# Changes to a minibinder against a Bacillales DUF664 protein

The target was a DUF664 domain-containing protein from Bacillales.

Target sequence: MHYQVKNNGDYTEKIGELVSMLDITRDGTLKDLEGLSVEDLDYLTDESANSIGMLLAHMAAIEFVHQLITFENRDFSEEEWKVWGAAIDMGEKGRSEIKGFPLSYYLQKLKEVREYTLSQLKMKTDEWLYTEGLWPNGVKVNHYYFWYHVMEDELGHRGQIRLIKKQLRSKSEI

Starting binder, 67 residues: QDPFPDYEKMMVRMDSGEEVKAYLKQASDDHPDLSTLAVEKDGKTYYFFAPPFTEEQIVQVVNQRVQ

In silico complex, binder last:
Amino acid sequence: MHYQVKNNGDYTEKIGELVSMLDITRDGTLKDLEGLSVEDLDYLTDESANSIGMLLAHMAAIEFVHQLITFENRDFSEEEWKVWGAAIDMGEKGRSEIKGFPLSYYLQKLKEVREYTLSQLKMKTDEWLYTEGLWPNGVKVNHYYFWYHVMEDELGHRGQIRLIKKQLRSKSEI
Amino acid sequence: QDPFPDYEKMMVRMDSGEEVKAYLKQASDDHPDLSTLAVEKDGKTYYFFAPPFTEEQIVQVVNQRVQ
């Protein structure tokens, strides 16, 4: 675990610190996932729950959405929705489509999406973070908020993963 | 059959007078993620990801971004 927020790469100052925070957050997520089996990843606490696997797929999909918005200034395509829709929605569609995969499947998805994020951020300046835009619903936002929110969303789901793991451990103690 | 089973379904009248079918899943306390709006027009589906939409904002995005 790295406990210093600092620019460790070929980024401008604020982008490098943002990347450091994204990396520190991801390291904590990856540590929490060690040793999880397919059965653990598919476990549902009840009929309406999201599994750990669904939450991991969701994190990758949310980062992908923010790539479209901030790097490409565009909305989803139909083909992209076919790939990512179950992960975005979760719910019944997520429960039916996102199951039976090993941990390595989810880690590869997270890695591939993150690699593209980092490749794009290397080409941006700190000024780009303050570029203002609009959500499709007209609400004002900047690129910095979008990428802060990707981290915020992962931290929230990491908390959910820890609760599911606690439930798994409770079941196994009998 | 239903590609949007957990979505609110509606018809949206465009400024042109054309009516299009839309599907909305709003972020809420029960669903804290961002909202998704899907709109069908001329055999194509458009997808928008945003904070919660008002009715006026739905009509606005449909007119501005659905071709």

All structures and binding outcomes here were computed, and none was measured in an experiment.

## 1. Asp33 to Asn, Tyr47 to His

The binder's loop residue Asp33 hydrogen-bonded to target His58 but lay near the like-charged Asp153. Tyr47, on the fourth strand, rested against target Glu78 and Trp81. Changing them to Asn and His was predicted to be neutral, and the starting design remained the baseline. Asn33 met target His149, while His47 kept only Trp81. Relief from charge repulsion may have offset the lost contacts.

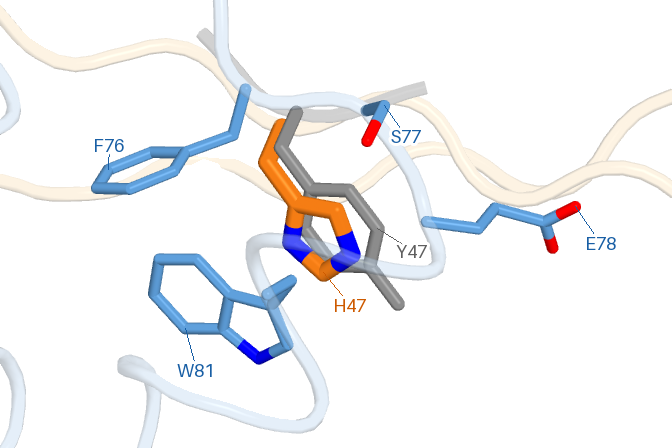
Tyr47 to His near target Phe76, Glu78 and Trp81, with the old side chain gray, the new one orange and target residues blue. Here and below, any dashes link polar atoms that lie close in one sampled model; some don't hold up in repeat predictions, and the text doesn't count them.

## 2. Phe48 to Leu, Arg65 to Ser

Phe48, on the fourth strand, and Arg65, in the helix, both touched target Asp75 and Pro136, with Arg65 forming a salt bridge to the aspartate. With Leu and Ser in their places, the candidate scored below the baseline. Leu48 retained only Pro136, and Ser65 had no lasting contact. Leaving Asp75 without its positive partner was a plausible cost.

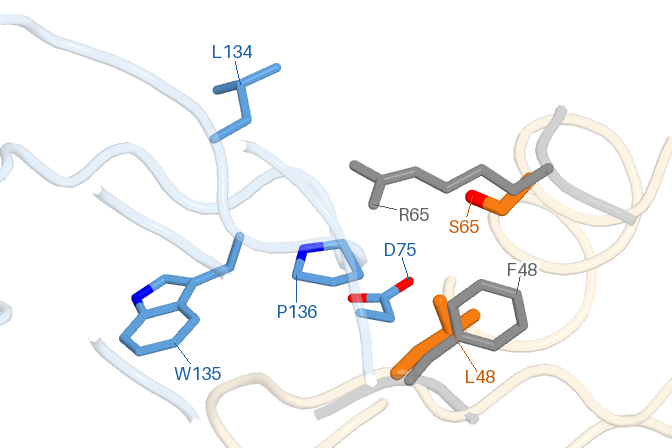
Phe48 to Leu and Arg65 to Ser, with target Asp75, Leu134, Trp135 and Pro136.

## 3. His31 to Phe, Pro52 to Glu

Of these two loop residues, His31 made no consistent contact and Pro52 hydrogen-bonded through its backbone to target Asn137. The Phe31 and Glu52 candidate was a better predicted binder and became the baseline. Phe31 only grazed target Glu152, Glu52 kept the backbone bond, and binder Leu34 gained target Ile62. Other hydrogen bonds to Asn137 disappeared, so the contacts did not readily explain the gain.

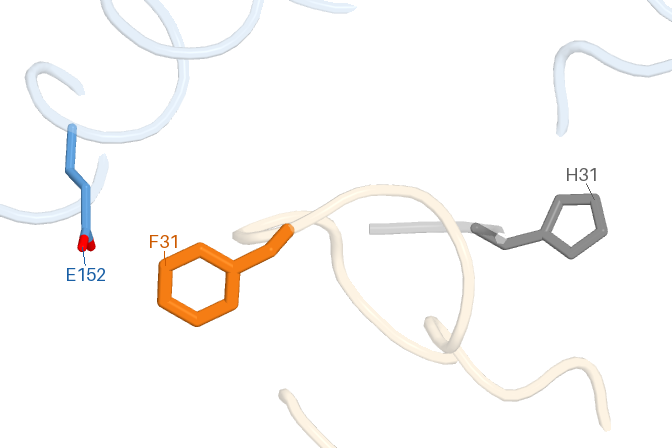
His31 to Phe near target Glu152, with the old binder laid onto the new pose.

## 4. Tyr7 to Pro, Phe48 to Arg

Loop residue Tyr7 lay against target Asp89 and hydrogen-bonded to it, while Phe48 covered target Asp75 and Pro136. Predicted binding was far weaker with Pro7 and Arg48, and the complex could not be modelled with confidence. Proline cannot donate a hydrogen bond, and arginine put a charge where a nonpolar ring had been. Either could have been responsible.

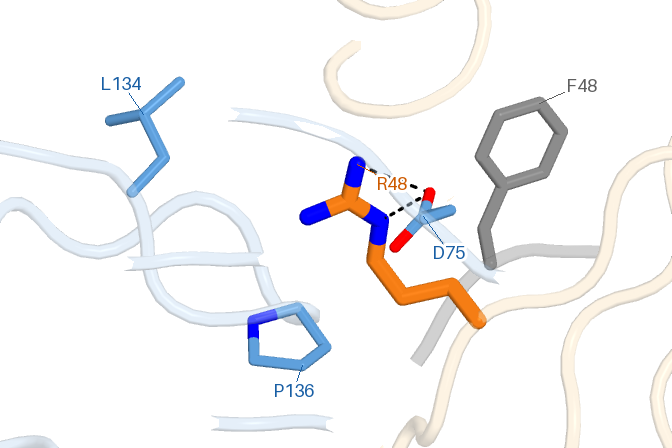
Phe48 to Arg, with target Asp75, Leu134 and Pro136.

## 5. Phe4 to Met, Arg65 to Lys

Phe4, in the opening loop, leaned on target Trp81, and Arg65 paired with target Asp75. Met4 and Lys65 were predicted to be tolerated, scoring about level with the baseline, which was kept. Methionine still reached Trp81, and lysine preserved the salt bridge while giving up target Pro136. A positive charge at position 65 appeared to matter more than arginine's particular shape.

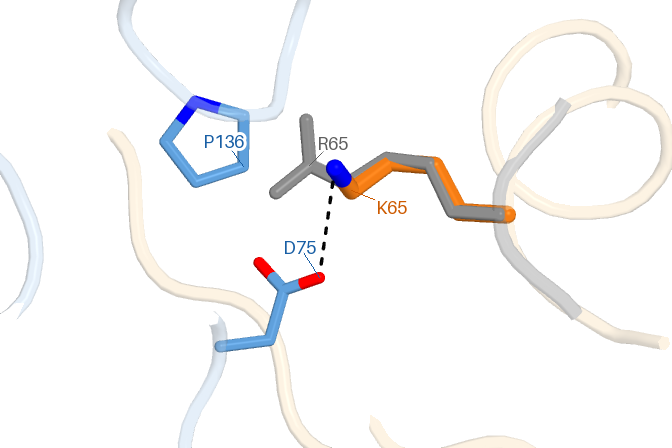
Arg65 to Lys, with target Asp75 and Pro136.

## 6. Glu52 to Lys, Val61 to Glu

The backbone of Glu52 bonded to target Asn137, and helical Val61 brushed target Pro136 and Asn137. Introducing Lys52 and Glu61 was predicted to be highly deleterious. No reliable binding arrangement emerged. A carboxylate beside the nonpolar Pro136 ring may have been costly, as may the charge reversal at position 52.

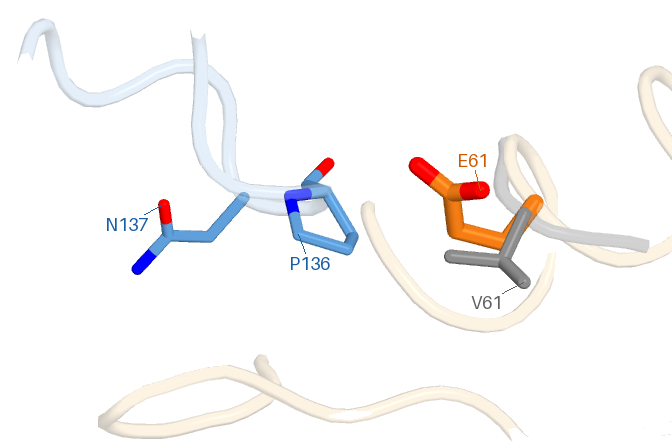
Val61 to Glu, with target Pro136 and Asn137.

## 7. Glu52 to Lys, Gln57 to Leu

Both Glu52, through its backbone, and the helix residue Gln57 contacted target Asn137. The candidate carrying Lys52 and Leu57 scored far below the baseline. Leu57 spread across target Trp135, Pro136 and Asn137, but Lys52 lost the backbone bond, and binder Phe48 and Ala50 lost contacts with the same stretch. The added nonpolar surface apparently could not make up for a disturbed fit there.

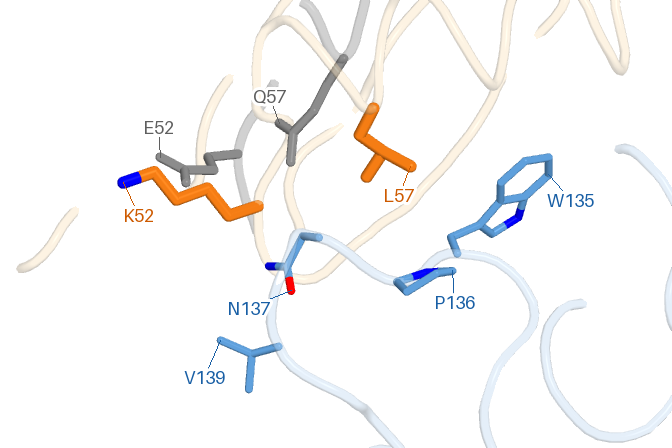
Gln57 to Leu and Glu52 to Lys, with target Trp135, Pro136, Asn137 and Val139.

## 8. Leu34 to Lys, Arg65 to Gln

Loop residue Leu34 sat against target Ile62 and Trp135, and Arg65 supplied the salt bridge to target Asp75. Lys34 with Gln65 gave a poorer predicted binder. Lys34 kept Trp135 and hydrogen-bonded to target Tyr145 but left Ile62, while Gln65 bonded to the backbone of target Pro136. These neutral partners seemed poor substitutes for an ion pair and a hydrophobic contact.

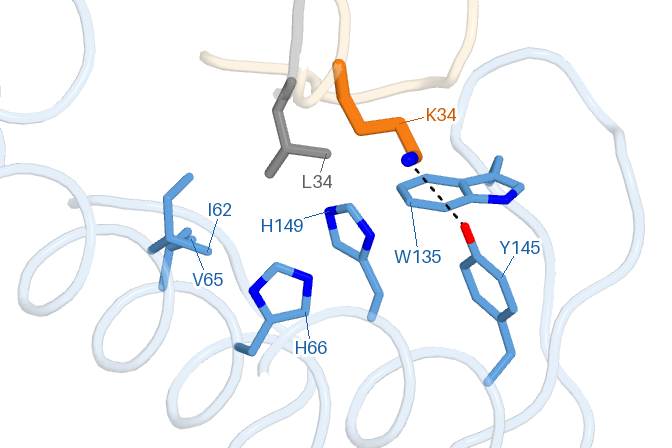
Leu34 to Lys, with target Ile62, Val65, His66, Trp135, Tyr145 and His149.

## 9. Glu52 to Asp, Phe53 to Lys

The loop neighbours Glu52 and Phe53 held target Asn137 by a backbone hydrogen bond and by packing, respectively. Changing them to Asp and Lys was predicted to be severely damaging. Neither new residue kept a stable contact, and binder Leu34 lost target Ile62 and Trp135. Asp52 preserved the negative charge, suggesting that charge alone could not hold this loop in place.

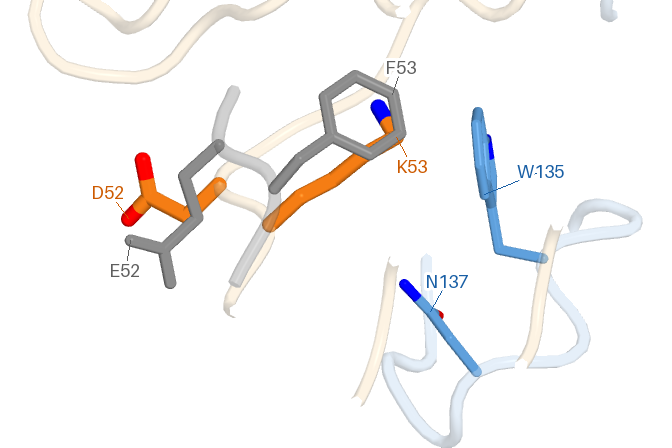
Glu52 to Asp and Phe53 to Lys, with target Trp135 and Asn137.

## 10. Tyr7 to Phe, Phe53 to Val

Tyr7 hydrogen-bonded to target Asp89, and the Phe53 ring lay against target Asn137. With Phe7 and Val53, predicted binding was much weaker and the binder's placement was uncertain. Removing a hydroxyl and shrinking a ring to a short branched side chain may have loosened separate anchors at once, though their effects could not be told apart.

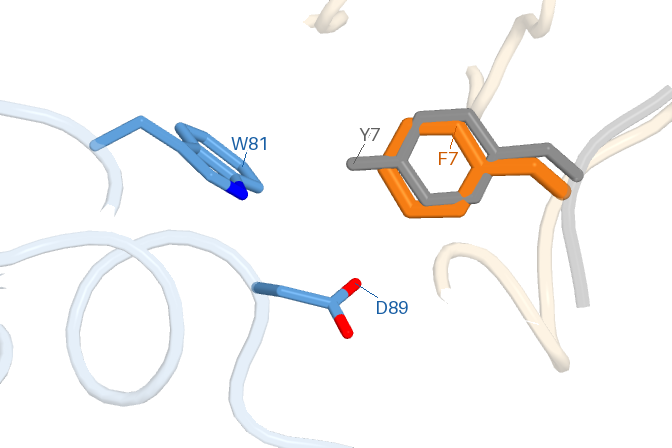
Tyr7 to Phe, with target Trp81 and Asp89.

## 11. Phe4 to Ile, Asp33 to Gln, Ala50 to Val

In the baseline, Phe4 touched target Trp81, Asp33 hydrogen-bonded to target His58 and His157, and the strand residue Ala50 touched target Asn137. The candidate with Ile4, Gln33 and Val50 was a much poorer predicted binder. Ile4 lost its contact and Gln33 merely skimmed target His149, although Val50 reached target Trp135, Pro136 and Asn137. The lost histidine bonds or crowding by valine could have contributed.

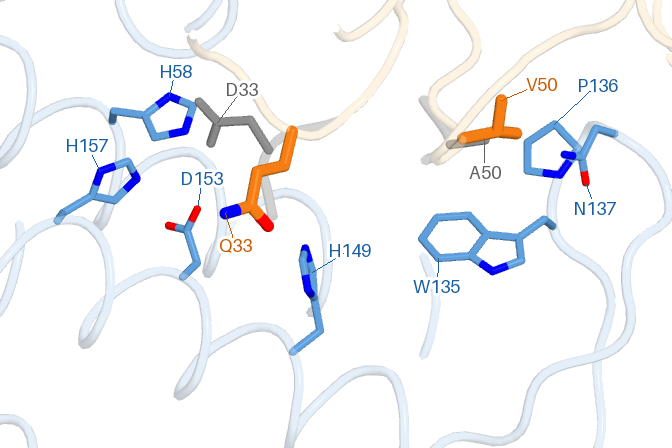
Asp33 to Gln and Ala50 to Val, with target His58, Trp135, Pro136, Asn137, His149 and His157.

## 12. Tyr47 to Trp, Pro51 to Tyr

Tyr47 contacted target Glu78 and Trp81, and loop residue Pro51 rested on target Trp135. The larger Trp47 and Tyr51 were predicted to be neutral together and were not carried forward. Tyr51 kept Trp135, added target Tyr145 and His149, and hydrogen-bonded to target His66. Trp47 kept only Trp81, which binder Phe4 lost, so gains on one side may have balanced losses on the other.

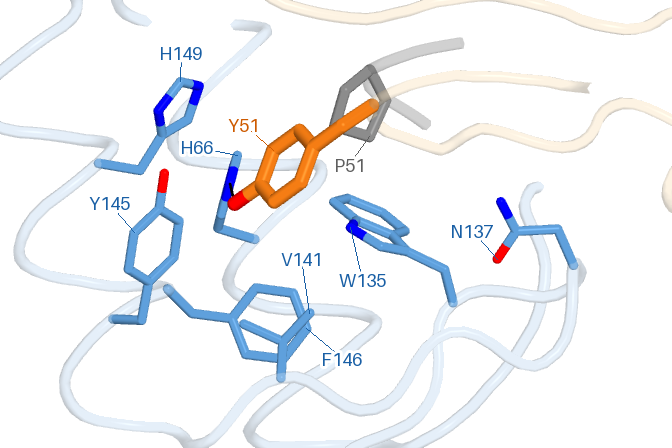
Pro51 to Tyr, with target His66, Trp135, Tyr145 and His149.

## 13. Phe48 to Leu, Phe49 to Leu, Val61 to Ala

On the fourth strand, Phe48 touched target Asp75 and Pro136, while Phe49 sat among target Val65, Phe76, Trp81 and Ile88. Val61 lay at the edge of target Pro136 and Asn137. Trimming them to Leu, Leu and Ala was predicted to be advantageous, making this the new baseline.

The leucines kept all those partners except Trp81, Ala61 still brushed Pro136, and binder Phe53 gained Pro136. Smaller nonpolar side chains may have let the surfaces settle together. Leu48 had also appeared in candidate 2, which made Ser65 the likelier liability there.

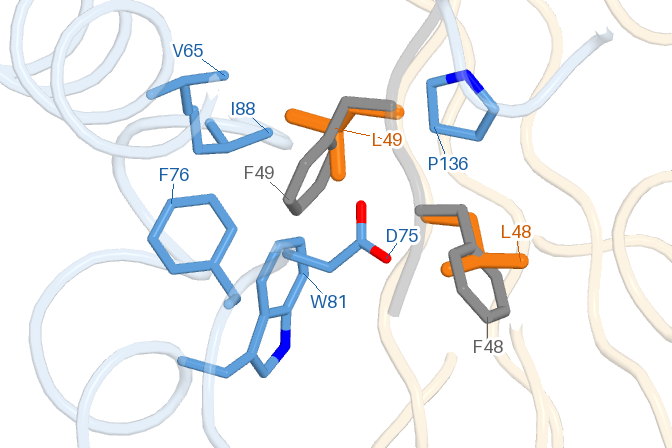
Phe49 to Leu and Phe48 to Leu, with target Val65, Asp75, Phe76, Trp81, Ile88 and Pro136.

## 14. Asp6 to Glu, Gln60 to Ala

Loop residue Asp6 lay near the like-charged target Glu92, and helical Gln60 made only glancing contact with target Asn137 and Gly138. With Glu6 and Ala60, predicted binding was essentially unchanged, and the baseline stood. Glu6 touched target Gly91 and Glu92 and bonded to the latter's backbone, but the like charges remained close. Ala60 lost contact, suggesting that this position contributed little.

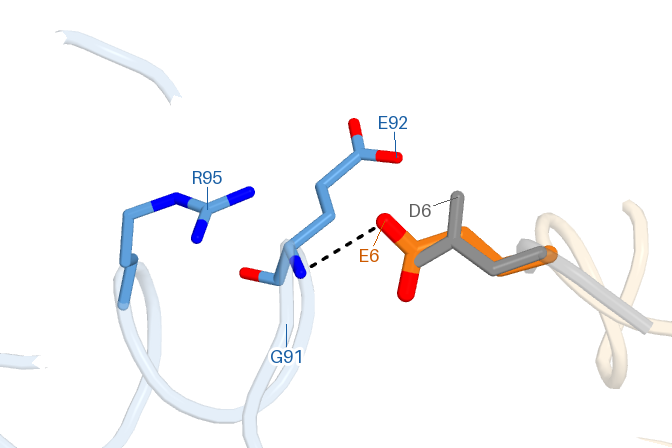
Asp6 to Glu, with target Gly91, Glu92 and Arg95.

## 15. Phe31 to Asp, Asp33 to Gly

By now Phe31 rested against target Asn50 and Met90. Asp33, in the same loop, bonded to target His58 and His157 close to Asp153. The Asp31 and Gly33 pair was predicted to be beneficial and became the baseline.

Asp31 took over the His58 hydrogen bond and kept Met90, Gly33 lightly touched target His149, and the backbone of binder Asp30 gained a bond to target Gln160. The carboxylate was still near Asp153, so escape from repulsion was an unlikely explanation. Glycine's flexibility may instead have allowed a better loop fit.

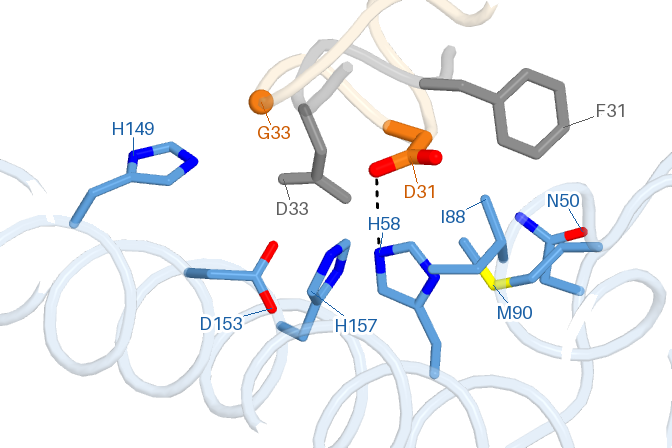
Phe31 to Asp and Asp33 to Gly, with target Asn50, His58, Met90, His149, Asp153 and His157.

## 16. Asp31 to Thr, Tyr47 to Ile, Leu48 to His

Asp31 bonded to target His58 and touched Met90, Tyr47 met target Glu78 and Trp81, and Leu48 met target Asp75 and Pro136. Replacing them with Thr, Ile and His put the candidate far below the baseline in predicted binding. Thr31 lost the hydrogen bond, Ile47 exchanged Glu78 for target Phe76, and His48 kept only Pro136. Binder Pro5 and Asp6 also let go of target Glu92, so the damage was probably spread across the interface.

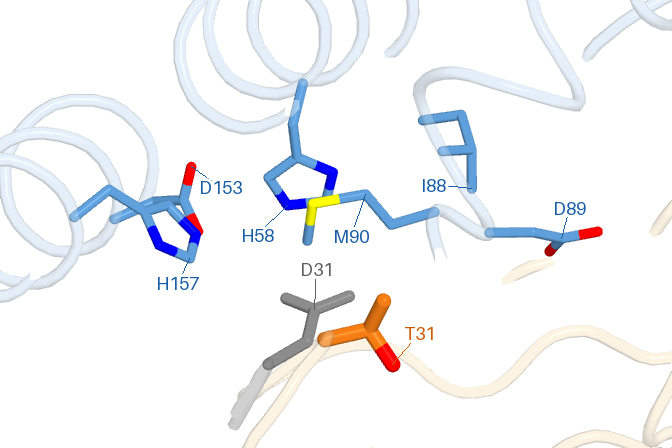
Asp31 to Thr, with target His58, Ile88, Asp89 and Met90.

## 17. Tyr7 to Trp, Asp30 to Glu

Tyr7 hydrogen-bonded to target Asp89, and the loop backbone at Asp30 bonded to target Gln160. Predicted binding was weaker with Trp7 and Glu30. Tryptophan still bonded to Asp89 and added target Trp81, but Glu30 made no persistent contact. The binder's Asp31 bond to target His58 and its contacts with target Glu92 vanished too, suggesting that the larger side chains had shifted both loops.

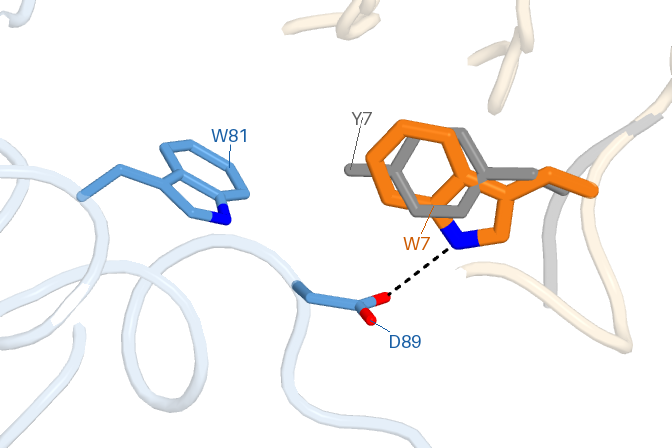
Tyr7 to Trp, with target Trp81 and Asp89.

## 18. Leu48 to Asn, Pro51 to Phe, Gln57 to Leu

Leu48 lay against target Asp75 and Pro136, Pro51 against target Trp135, and Gln57 against target Asn137. The combination of Asn48, Phe51 and Leu57 was predicted to be strongly deleterious. Asn48 only grazed Asp75, Leu57 kept Asn137, and Phe51 left Trp135 for target Val141, Tyr145, Phe146 and His149. Binder Ala50 and Phe53 lost Asn137 and Pro136, respectively, so the new aromatic packing apparently did not repay a looser hold on that segment.

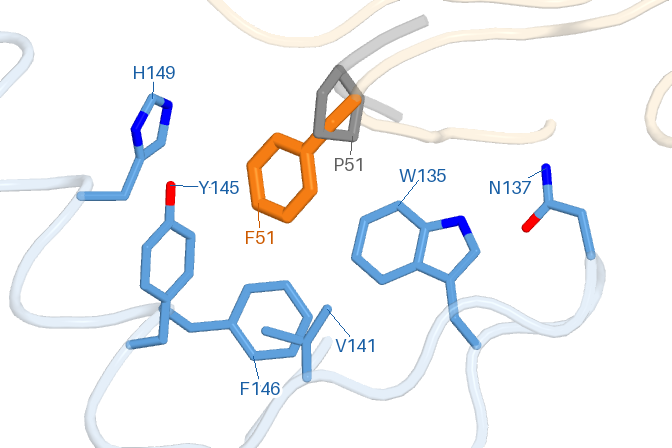
Pro51 to Phe, with target Trp135, Val141, Tyr145, Phe146 and His149.

## The final design

Candidate 15 was the best overall, with a confidently modelled interface and far stronger predicted binding than the start. It carried His31 to Asp, Asp33 to Gly, Phe48 to Leu, Phe49 to Leu, Pro52 to Glu and Val61 to Ala.

Final sequence: QDPFPDYEKMMVRMDSGEEVKAYLKQASDDDPGLSTLAVEKDGKTYYLLAPEFTEEQIVQAVNQRVQ

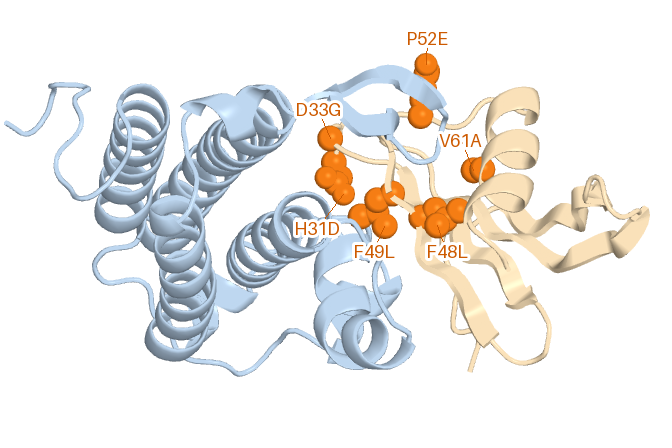
The final complex, with the target pale blue, the binder pale orange and side chains that differ from the start as orange spheres.

## What the predictions favor for this target

Changes always came in groups, so these preferences are inferences. The predictions favor a nonpolar centre, with Leu49 against target Val65, Phe76 and Ile88, Leu48 against target Pro136, and Tyr47 beside target Trp81. Binder Leu34, Ala50, Pro51, Phe53, Ala61 and the Glu52 backbone form a close fit around target Trp135 to Asn137.

Around that centre, they favor a positive side chain at binder position 65 for target Asp75, tyrosine at 7 as a hydrogen-bond donor to target Asp89, and Asp31 paired with Gly33 to engage target His58.

Candidates scored lower when they carried polar or charged residues at binder position 48, Lys34, Glu61, Lys or Asp at 52, Leu57, a nonaromatic residue at 53, an uncharged one at 65, or any tested replacement of Tyr7. Extra contacts from bulkier side chains were not enough to improve predicted binding when existing ones were lost.